Designing a nanobody against an XkdW family protein

The target was an XkdW family protein from Bacillaceae.

Target sequence: MNIALAIMQLFPNAKPMEDFLVMDEGEGQFIAEWHINAPIPTEEELEKAWEEYLANKSEPKPTPEEIIENLEQENEQLKEKIELIQQALDDLILSGGGL

Starting nanobody, numbered sequentially along the chain: QVQLVESGGGLVQAGGSLRLSCAASGILSRFNELAWYRQDPGKQRALVARITRRGRTDYDDSVKGRFTISRDNAKNTVHLQMNSLKPEDTAVYYCNAVDYNEPIMYWGQGTQVTVSS

Modelled complex:
Amino acid sequence: MNIALAIMQLFPNAKPMEDFLVMDEGEGQFIAEWHINAPIPTEEELEKAWEEYLANKSEPKPTPEEIIENLEQENEQLKEKIELIQQALDDLILSGGGL
Amino acid sequence: QVQLVESGGGLVQAGGSLRLSCAASGILSRFNELAWYRQDPGKQRALVARITRRGRTDYDDSVKGRFTISRDNAKNTVHLQMNSLKPEDTAVYYCNAVDYNEPIMYWGQGTQVTVSS
């Protein structure tokens, strides 16, 4: 059972690492932080939610961190294009400016 | 199932260097973020260095220019190169990994770093 995914099945709008935190320090998963305005689920509630998750499993959606990483890569590509444009512009100014 | 094991800690004189290693029992490339944290007695763990899957790094201001985080996906290890060590760098250092697809935060057992004056 994945406790974090079970929680997200019960609370679809909860943000992992912000509204709750599941940790594993080498001895199994546990809820380290709980900031959801609701009681912490019982083990039975988590088990039921996990079974529902498995039954309803769909294609993975990008996580907020994956979105951030993709945007970071896009930013790096845009910076490279801007540098090329700036170099071309600098070359044009130096040539056209009679320097 | 994921196990993180730190190594490379020890006693070193101020100005010296250490290289911390963290071995993962699974495939390291699955983790979106890898990090090193430090813990002082009676305090919460504090971020030292972080590296994303694509190689973006973030450092605490106190270690910038002295510490370097890196990852080796082929060997399933993450490293912290610690140069120009100071007595205030003395702490237990923890390896940390996050897989946002799960989303679970994994920790190692920690390795002691002691810097003598």

All structures and binding effects here were computed, and none was tested by experiment.

The first mutant changed Y to P at position 106, in the nanobody's CDR3 loop, where the tyrosine lay against target D24. It was predicted to bind far worse than the starting design, and could not be placed on the target with confidence. Its neighbors M105 and W107 had formed backbone hydrogen bonds with the target's strand at V22 and D24, so proline may have distorted that pairing as well as removing the ring.

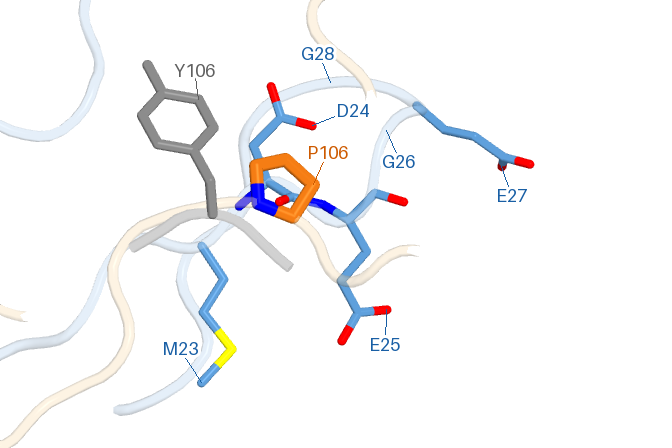
Y to P at position 106, overlaid on the earlier pose, with the old side chain in gray, the new one in orange and target residues M23 to G28 in blue. Throughout, dashed lines are the polar contacts of just the one model drawn; a bond that most other predictions lack is treated as absent in the text.

The next mutant combined I to Y at position 104 with Y to N at position 106. In CDR3, I104 had touched target V22, M23 and Q29, and Y106 had touched target D24. The pair scored far below the starting design. No reliable binding arrangement emerged, and either crowding at 104 or the lost ring at 106 could have been responsible.

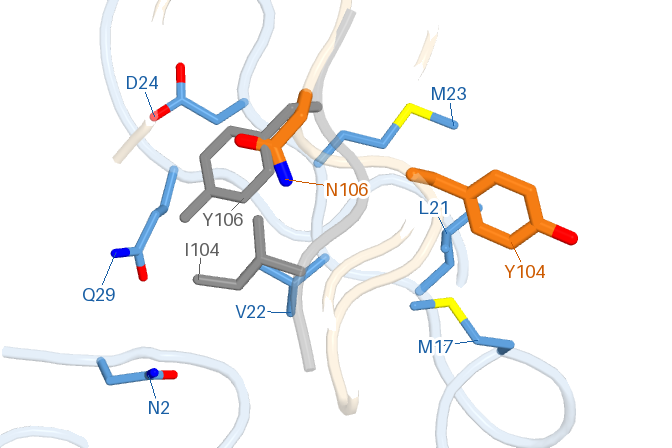
I to Y at position 104 and Y to N at position 106, overlaid on the earlier pose near target V22, M23, D24 and Q29.

In CDR2, G to P at position 55 replaced a residue with no steady contact with the target. The substitution was predicted to improve binding, and this mutant became the running best. Proline made no steady contact either, so the interface did not explain the gain, though a stiffer loop was one possibility.

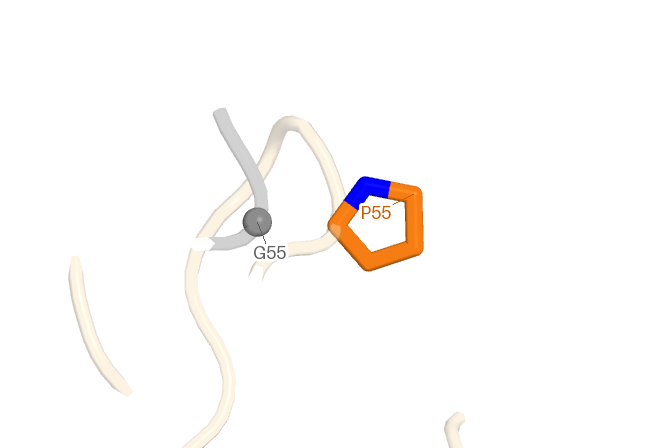
G to P at position 55, with no target residue close enough to show.

Next came P to D at position 103, where the CDR3 proline nestled against target A4, L5, M8 and P16. This mutant was predicted to bind far worse than the running best. Its position on the target became uncertain. Those target residues formed a nonpolar patch, which probably could not repay the cost of stripping water from a charged aspartate.

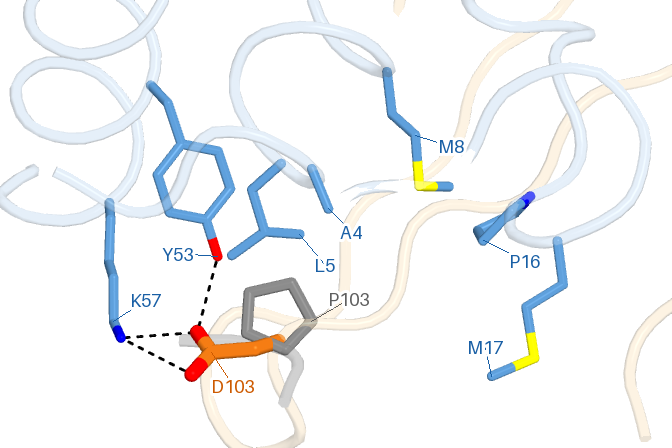
P to D at position 103, with target residues including A4, L5, M8 and P16.

Three CDR3 substitutions then came together: E to Y at position 102, M to T at position 105 and Y to I at position 106. E102 had grazed target N2 and L5, and Y106 had rested on target D24. M105 had touched target M17, L21 and M23 while its backbone paired with the strand. The mutant scored far below the running best. It gave no dependable model of the complex, and the blame could not be assigned to any one substitution.

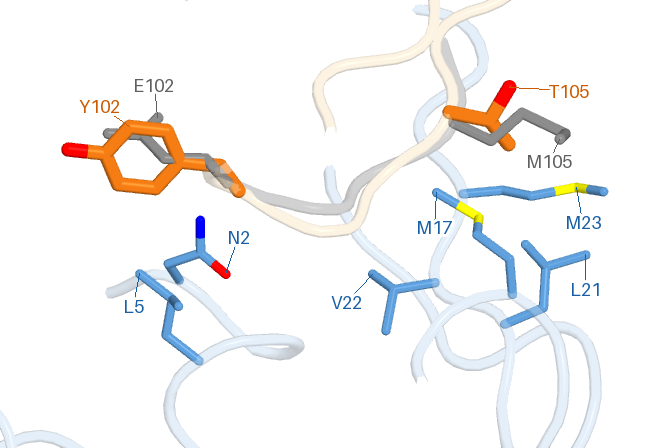
M to T at position 105 and E to Y at position 102, overlaid on the earlier pose near target N2, L5, M17, L21 and M23.

Another mutant carried R to G at positions 53 and 56, plus P to F at position 103. Neither CDR2 arginine had a lasting target contact, while the proline sat on the nonpolar patch. The combination was predicted to bind better, and all three substitutions entered the running best. F103 touched target L5, M8 and P16, but not A4. Binder I104 lost contact with target V22 and M23, and binder Q109 lost its hydrogen bond to the backbone of target E25. Phenylalanine plausibly suited the greasy patch, but the contacts did not reveal which substitution helped.

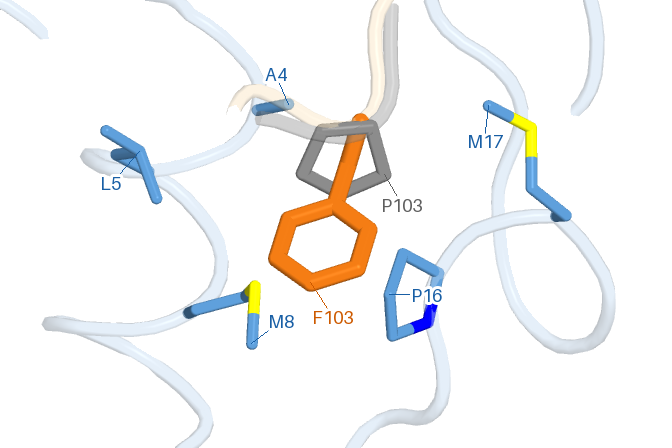
P to F at position 103 near target A4, L5, M8 and P16, with the old binder overlaid on the new pose.

F to Y at position 103 was then paired with I to V at position 104. F103 had covered target L5, M8 and P16, and I104 had by now settled against target N2 and Q29. Together the substitutions were predicted to impair binding. Tyrosine kept the same partners, while valine touched target V22 and Q29. The cost may have come from a hydroxyl on the nonpolar patch, a smaller side chain at 104, or both.

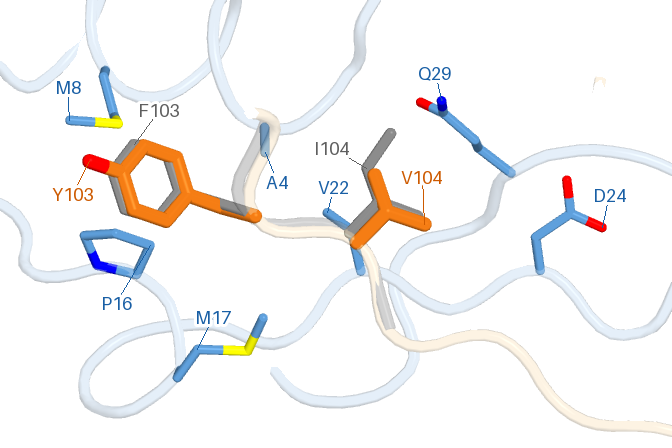
F to Y at position 103 and I to V at position 104, near target M8, P16, V22 and Q29.

In CDR1, N to S at position 32 altered a residue that did not consistently reach the target. The mutant scored about level with the running best and was not kept. Serine did not engage the target either, and although the hydrogen bond from binder Q109 to target E25 returned, it brought no evident benefit.

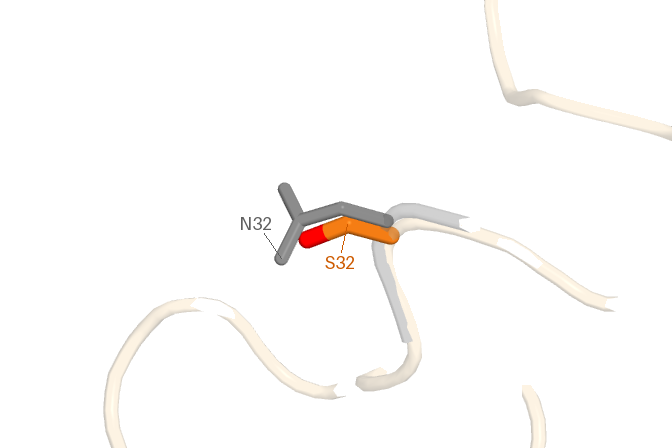
N to S at position 32, with no target residue near enough to draw.

The following mutant joined R to F at position 54 with I to T at position 104. R54, in CDR2, had no regular target partner, whereas I104 touched target N2 and Q29. It scored below the running best. F54 also lacked a partner, and T104 met target V22 and Q29. That made threonine the likelier cause, though this pair alone could not show it.

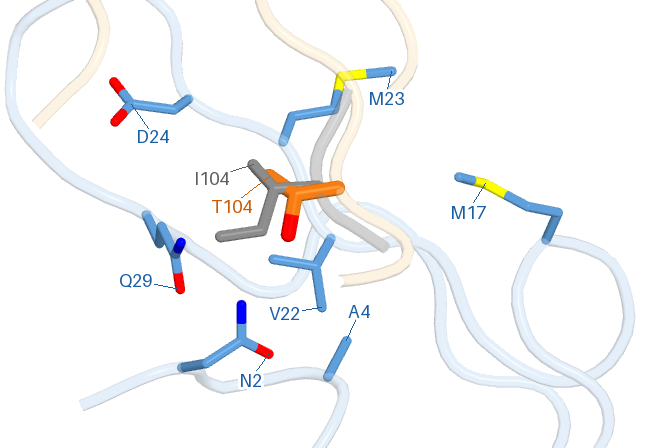
I to T at position 104 near target N2, V22 and Q29, with the old binder overlaid on the new pose.

I to T at position 104 was also made alone, again replacing the isoleucine beside target N2 and Q29. This mutant was predicted to bind worse, so threonine was enough to cause a loss. It again touched target V22 and Q29. The site seemed to prefer isoleucine's nonpolar bulk, which also fitted the earlier valine mutant.

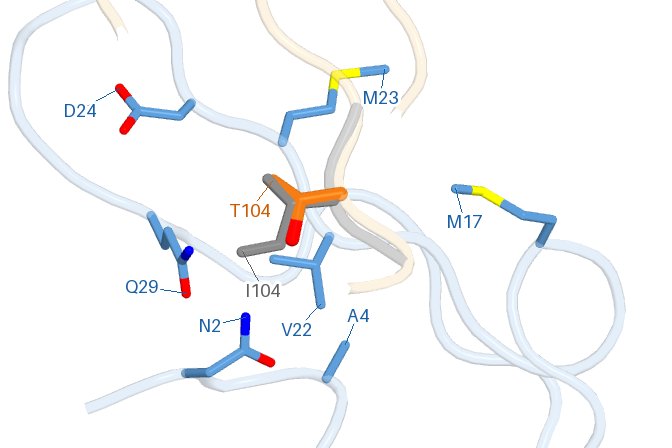
I to T at position 104, with target residues including N2, V22, M23 and Q29.

D to Y at position 58 changed a CDR2 residue with no stable target contact. Predicted binding was essentially unchanged, and the running best stayed as it was. The tyrosine found no steady partner on the target either.

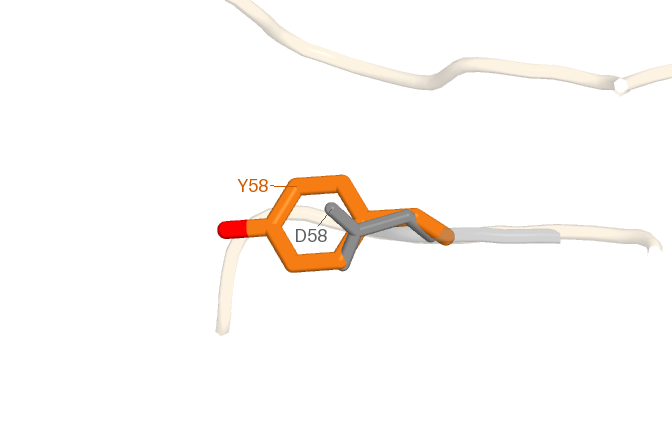
D to Y at position 58, with the old binder overlaid on the new pose and no target residue close enough to show.

F to P at position 103 put the original residue back in place of the ring lying on target L5, M8 and P16. The mutant scored about the same as the running best, which kept its phenylalanine. Proline touched target A4, M8 and P16, binder I104 regained target V22 and M23, and binder Q109 again bonded to target E25. Both residues apparently suited the patch, which suggested that the earlier gain owed something to the substitutions at 53 and 56.

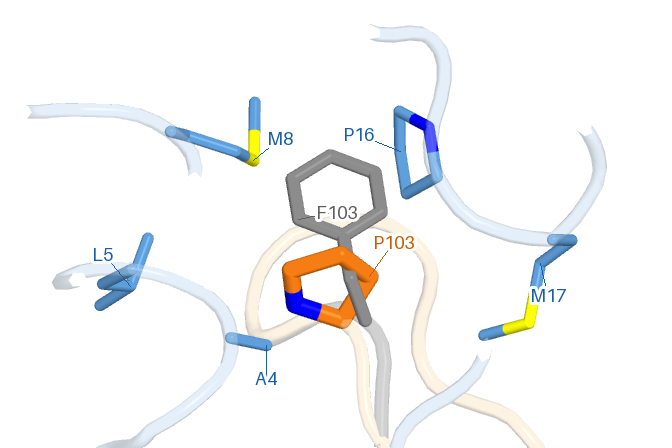
F to P at position 103, beside target A4, L5, M8, P16 and M17.

Next, F to N at position 103 and Y to D at position 106 replaced the rings touching the nonpolar patch and target D24, respectively. They were predicted to impair binding severely. The complex could not be modeled with confidence. Asparagine probably matched the patch poorly, and aspartate may have been repelled by target D24, but the effects were not separated.

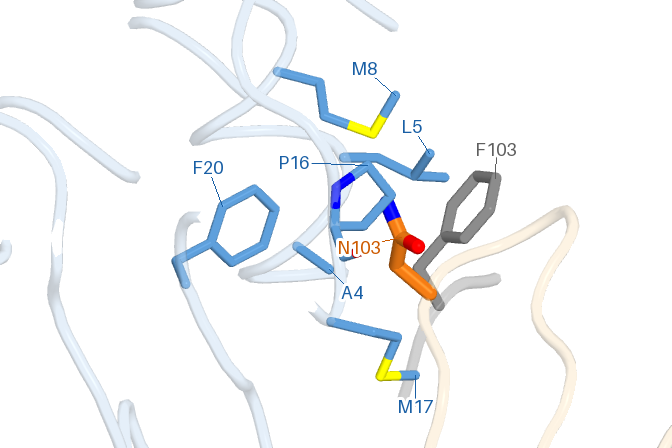
F to N at position 103, overlaid on the earlier pose near target A4, L5, M8 and P16.

A further mutant combined R to K at position 54, F to R at position 103 and Y to N at position 106. R54 had no steady contact, F103 lay on the nonpolar patch and Y106 lay on target D24. It scored far below the running best, with no trustworthy placement on the target. A charge on the patch and the missing tyrosine were both plausible causes.

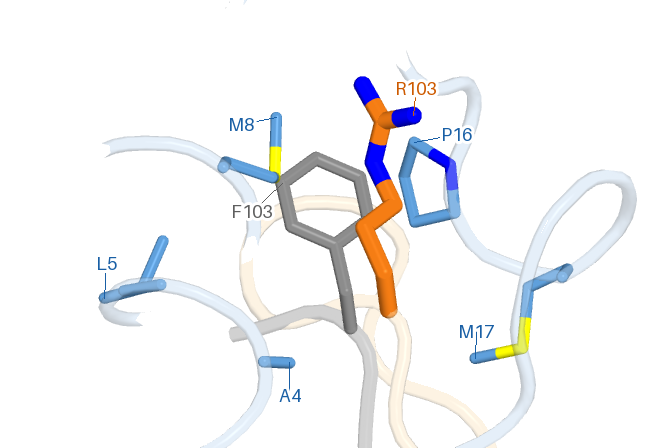
F to R at position 103, overlaid on the earlier pose near target A4, L5, M8 and P16.

F to T at position 103, on its own, changed the side chain facing target L5, M8 and P16. The mutant was predicted to bind far worse. Threonine gave up those contacts and hydrogen-bonded to target N2, while binder E102 lost its backbone hydrogen bond to that residue and binder I104 picked up target V22. The new polar bond apparently could not make up for leaving the patch uncovered.

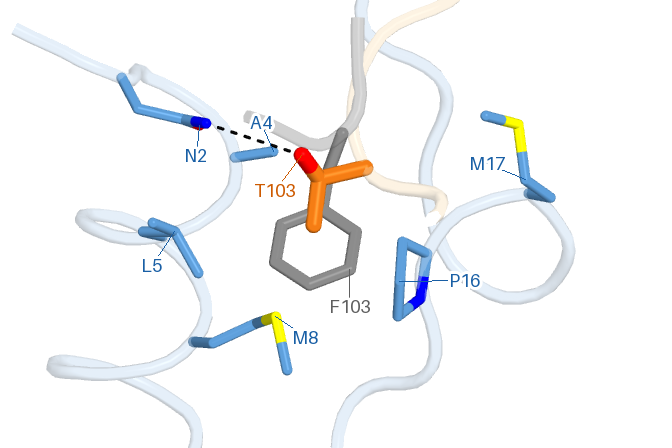
F to T at position 103 near target N2, L5, M8 and P16, with the old binder overlaid on the new pose.

M to V at position 105 shortened a residue that touched target L21 and M23 and shared backbone hydrogen bonds with target V22 and D24. It made little difference to predicted binding and was not carried forward. Valine lost the side-chain contacts but kept the backbone bonds, while binder F103 gained target M17 and binder Q109 regained its bond to target E25. Backbone pairing probably mattered more here than side-chain length, and valine generally fits strands well.

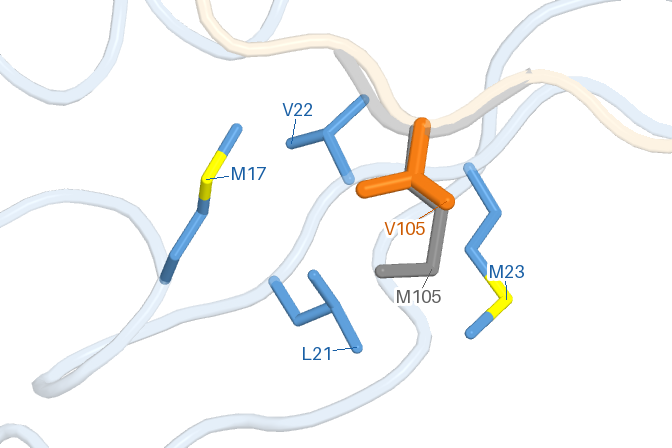
M to V at position 105, beside target M17, L21, V22 and M23.

R to F at position 54, which lacked a steady contact, was then combined with F to L at position 103, which touched target L5, M8 and P16. The mutant scored on a par with the running best and was set aside. F54 made no lasting contact, and leucine touched target L5 and P16. This suggested that the patch needed a nonpolar partner, but not necessarily an aromatic one.

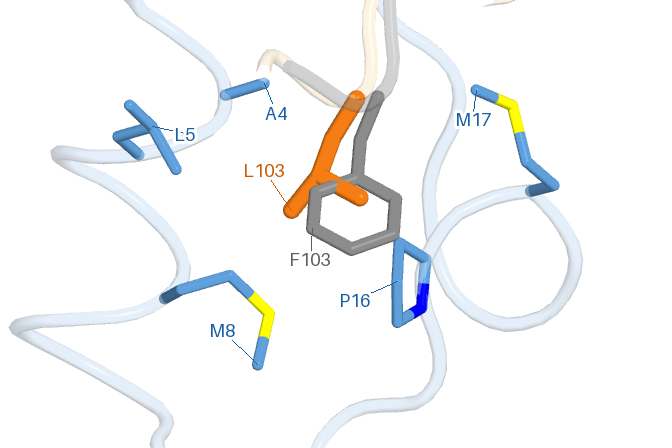
F to L at position 103, beside target A4, L5, M8, P16 and M17.

N to S at position 32 and D to Y at position 58 were then made together, at two sites without steady target contacts. The pair was predicted to improve binding and became the running best, although neither substitution had made a clear difference alone. Neither new residue engaged the target, so the contacts left the gain unexplained.

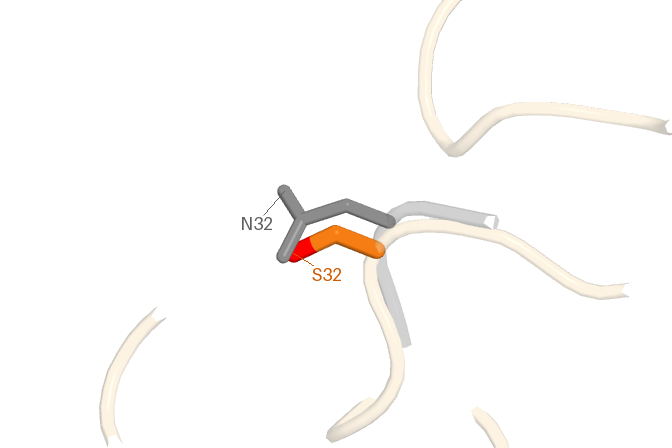
N to S at position 32, with no target residue within drawing distance.

That mutant was the best design overall: QVQLVESGGGLVQAGGSLRLSCAASGILSRFSELAWYRQDPGKQRALVARITGRPGTYYDDSVKGRFTISRDNAKNTVHLQMNSLKPEDTAVYYCNAVDYNEFIMYWGQGTQVTVSS

It was predicted to bind far better than the starting nanobody, with a confidently modeled interface. It carried N to S at position 32, R to G at positions 53 and 56, G to P at position 55, D to Y at position 58 and P to F at position 103.

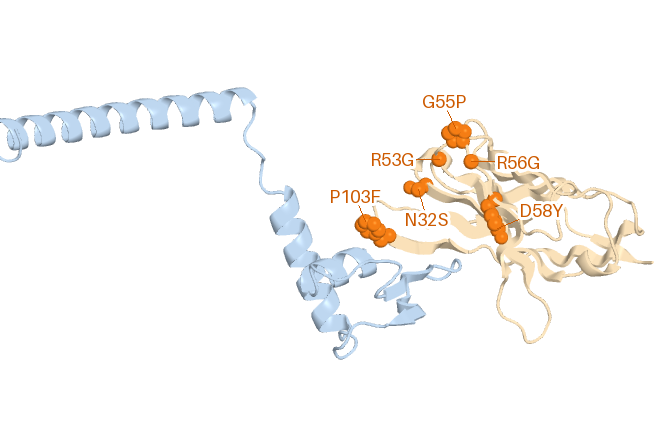
The final complex, with the target in pale blue, the binder in pale orange and the side chains that differ from the start as orange spheres.

The predictions favored a binder that paired with the target's strand, with backbone hydrogen bonds from position 105 to target V22 and D24, and from framework W107 to target D24. Around that core, binder W107 lay against target M23 and E25, binder R45 formed a salt bridge with target E25, and binder E102 and Q109 made hydrogen bonds to target N2 and E25, respectively. Every gain involved CDR1 or CDR2 substitutions with no steady target contact, so those loops were worth varying, although they offered no clear chemical rule.

At the interface, the predictions favored a nonpolar residue at 103 over the patch around target L5, M8 and P16, with phenylalanine, proline and leucine faring similarly. They favored isoleucine at 104 and accepted methionine or valine at 105. Tyrosine was the safest choice at 106, since every mutant lacking it scored far lower, though only proline was tested alone. The things to avoid were charged or small polar residues at 103, threonine at 104 and proline at 106, in the middle of the paired backbone.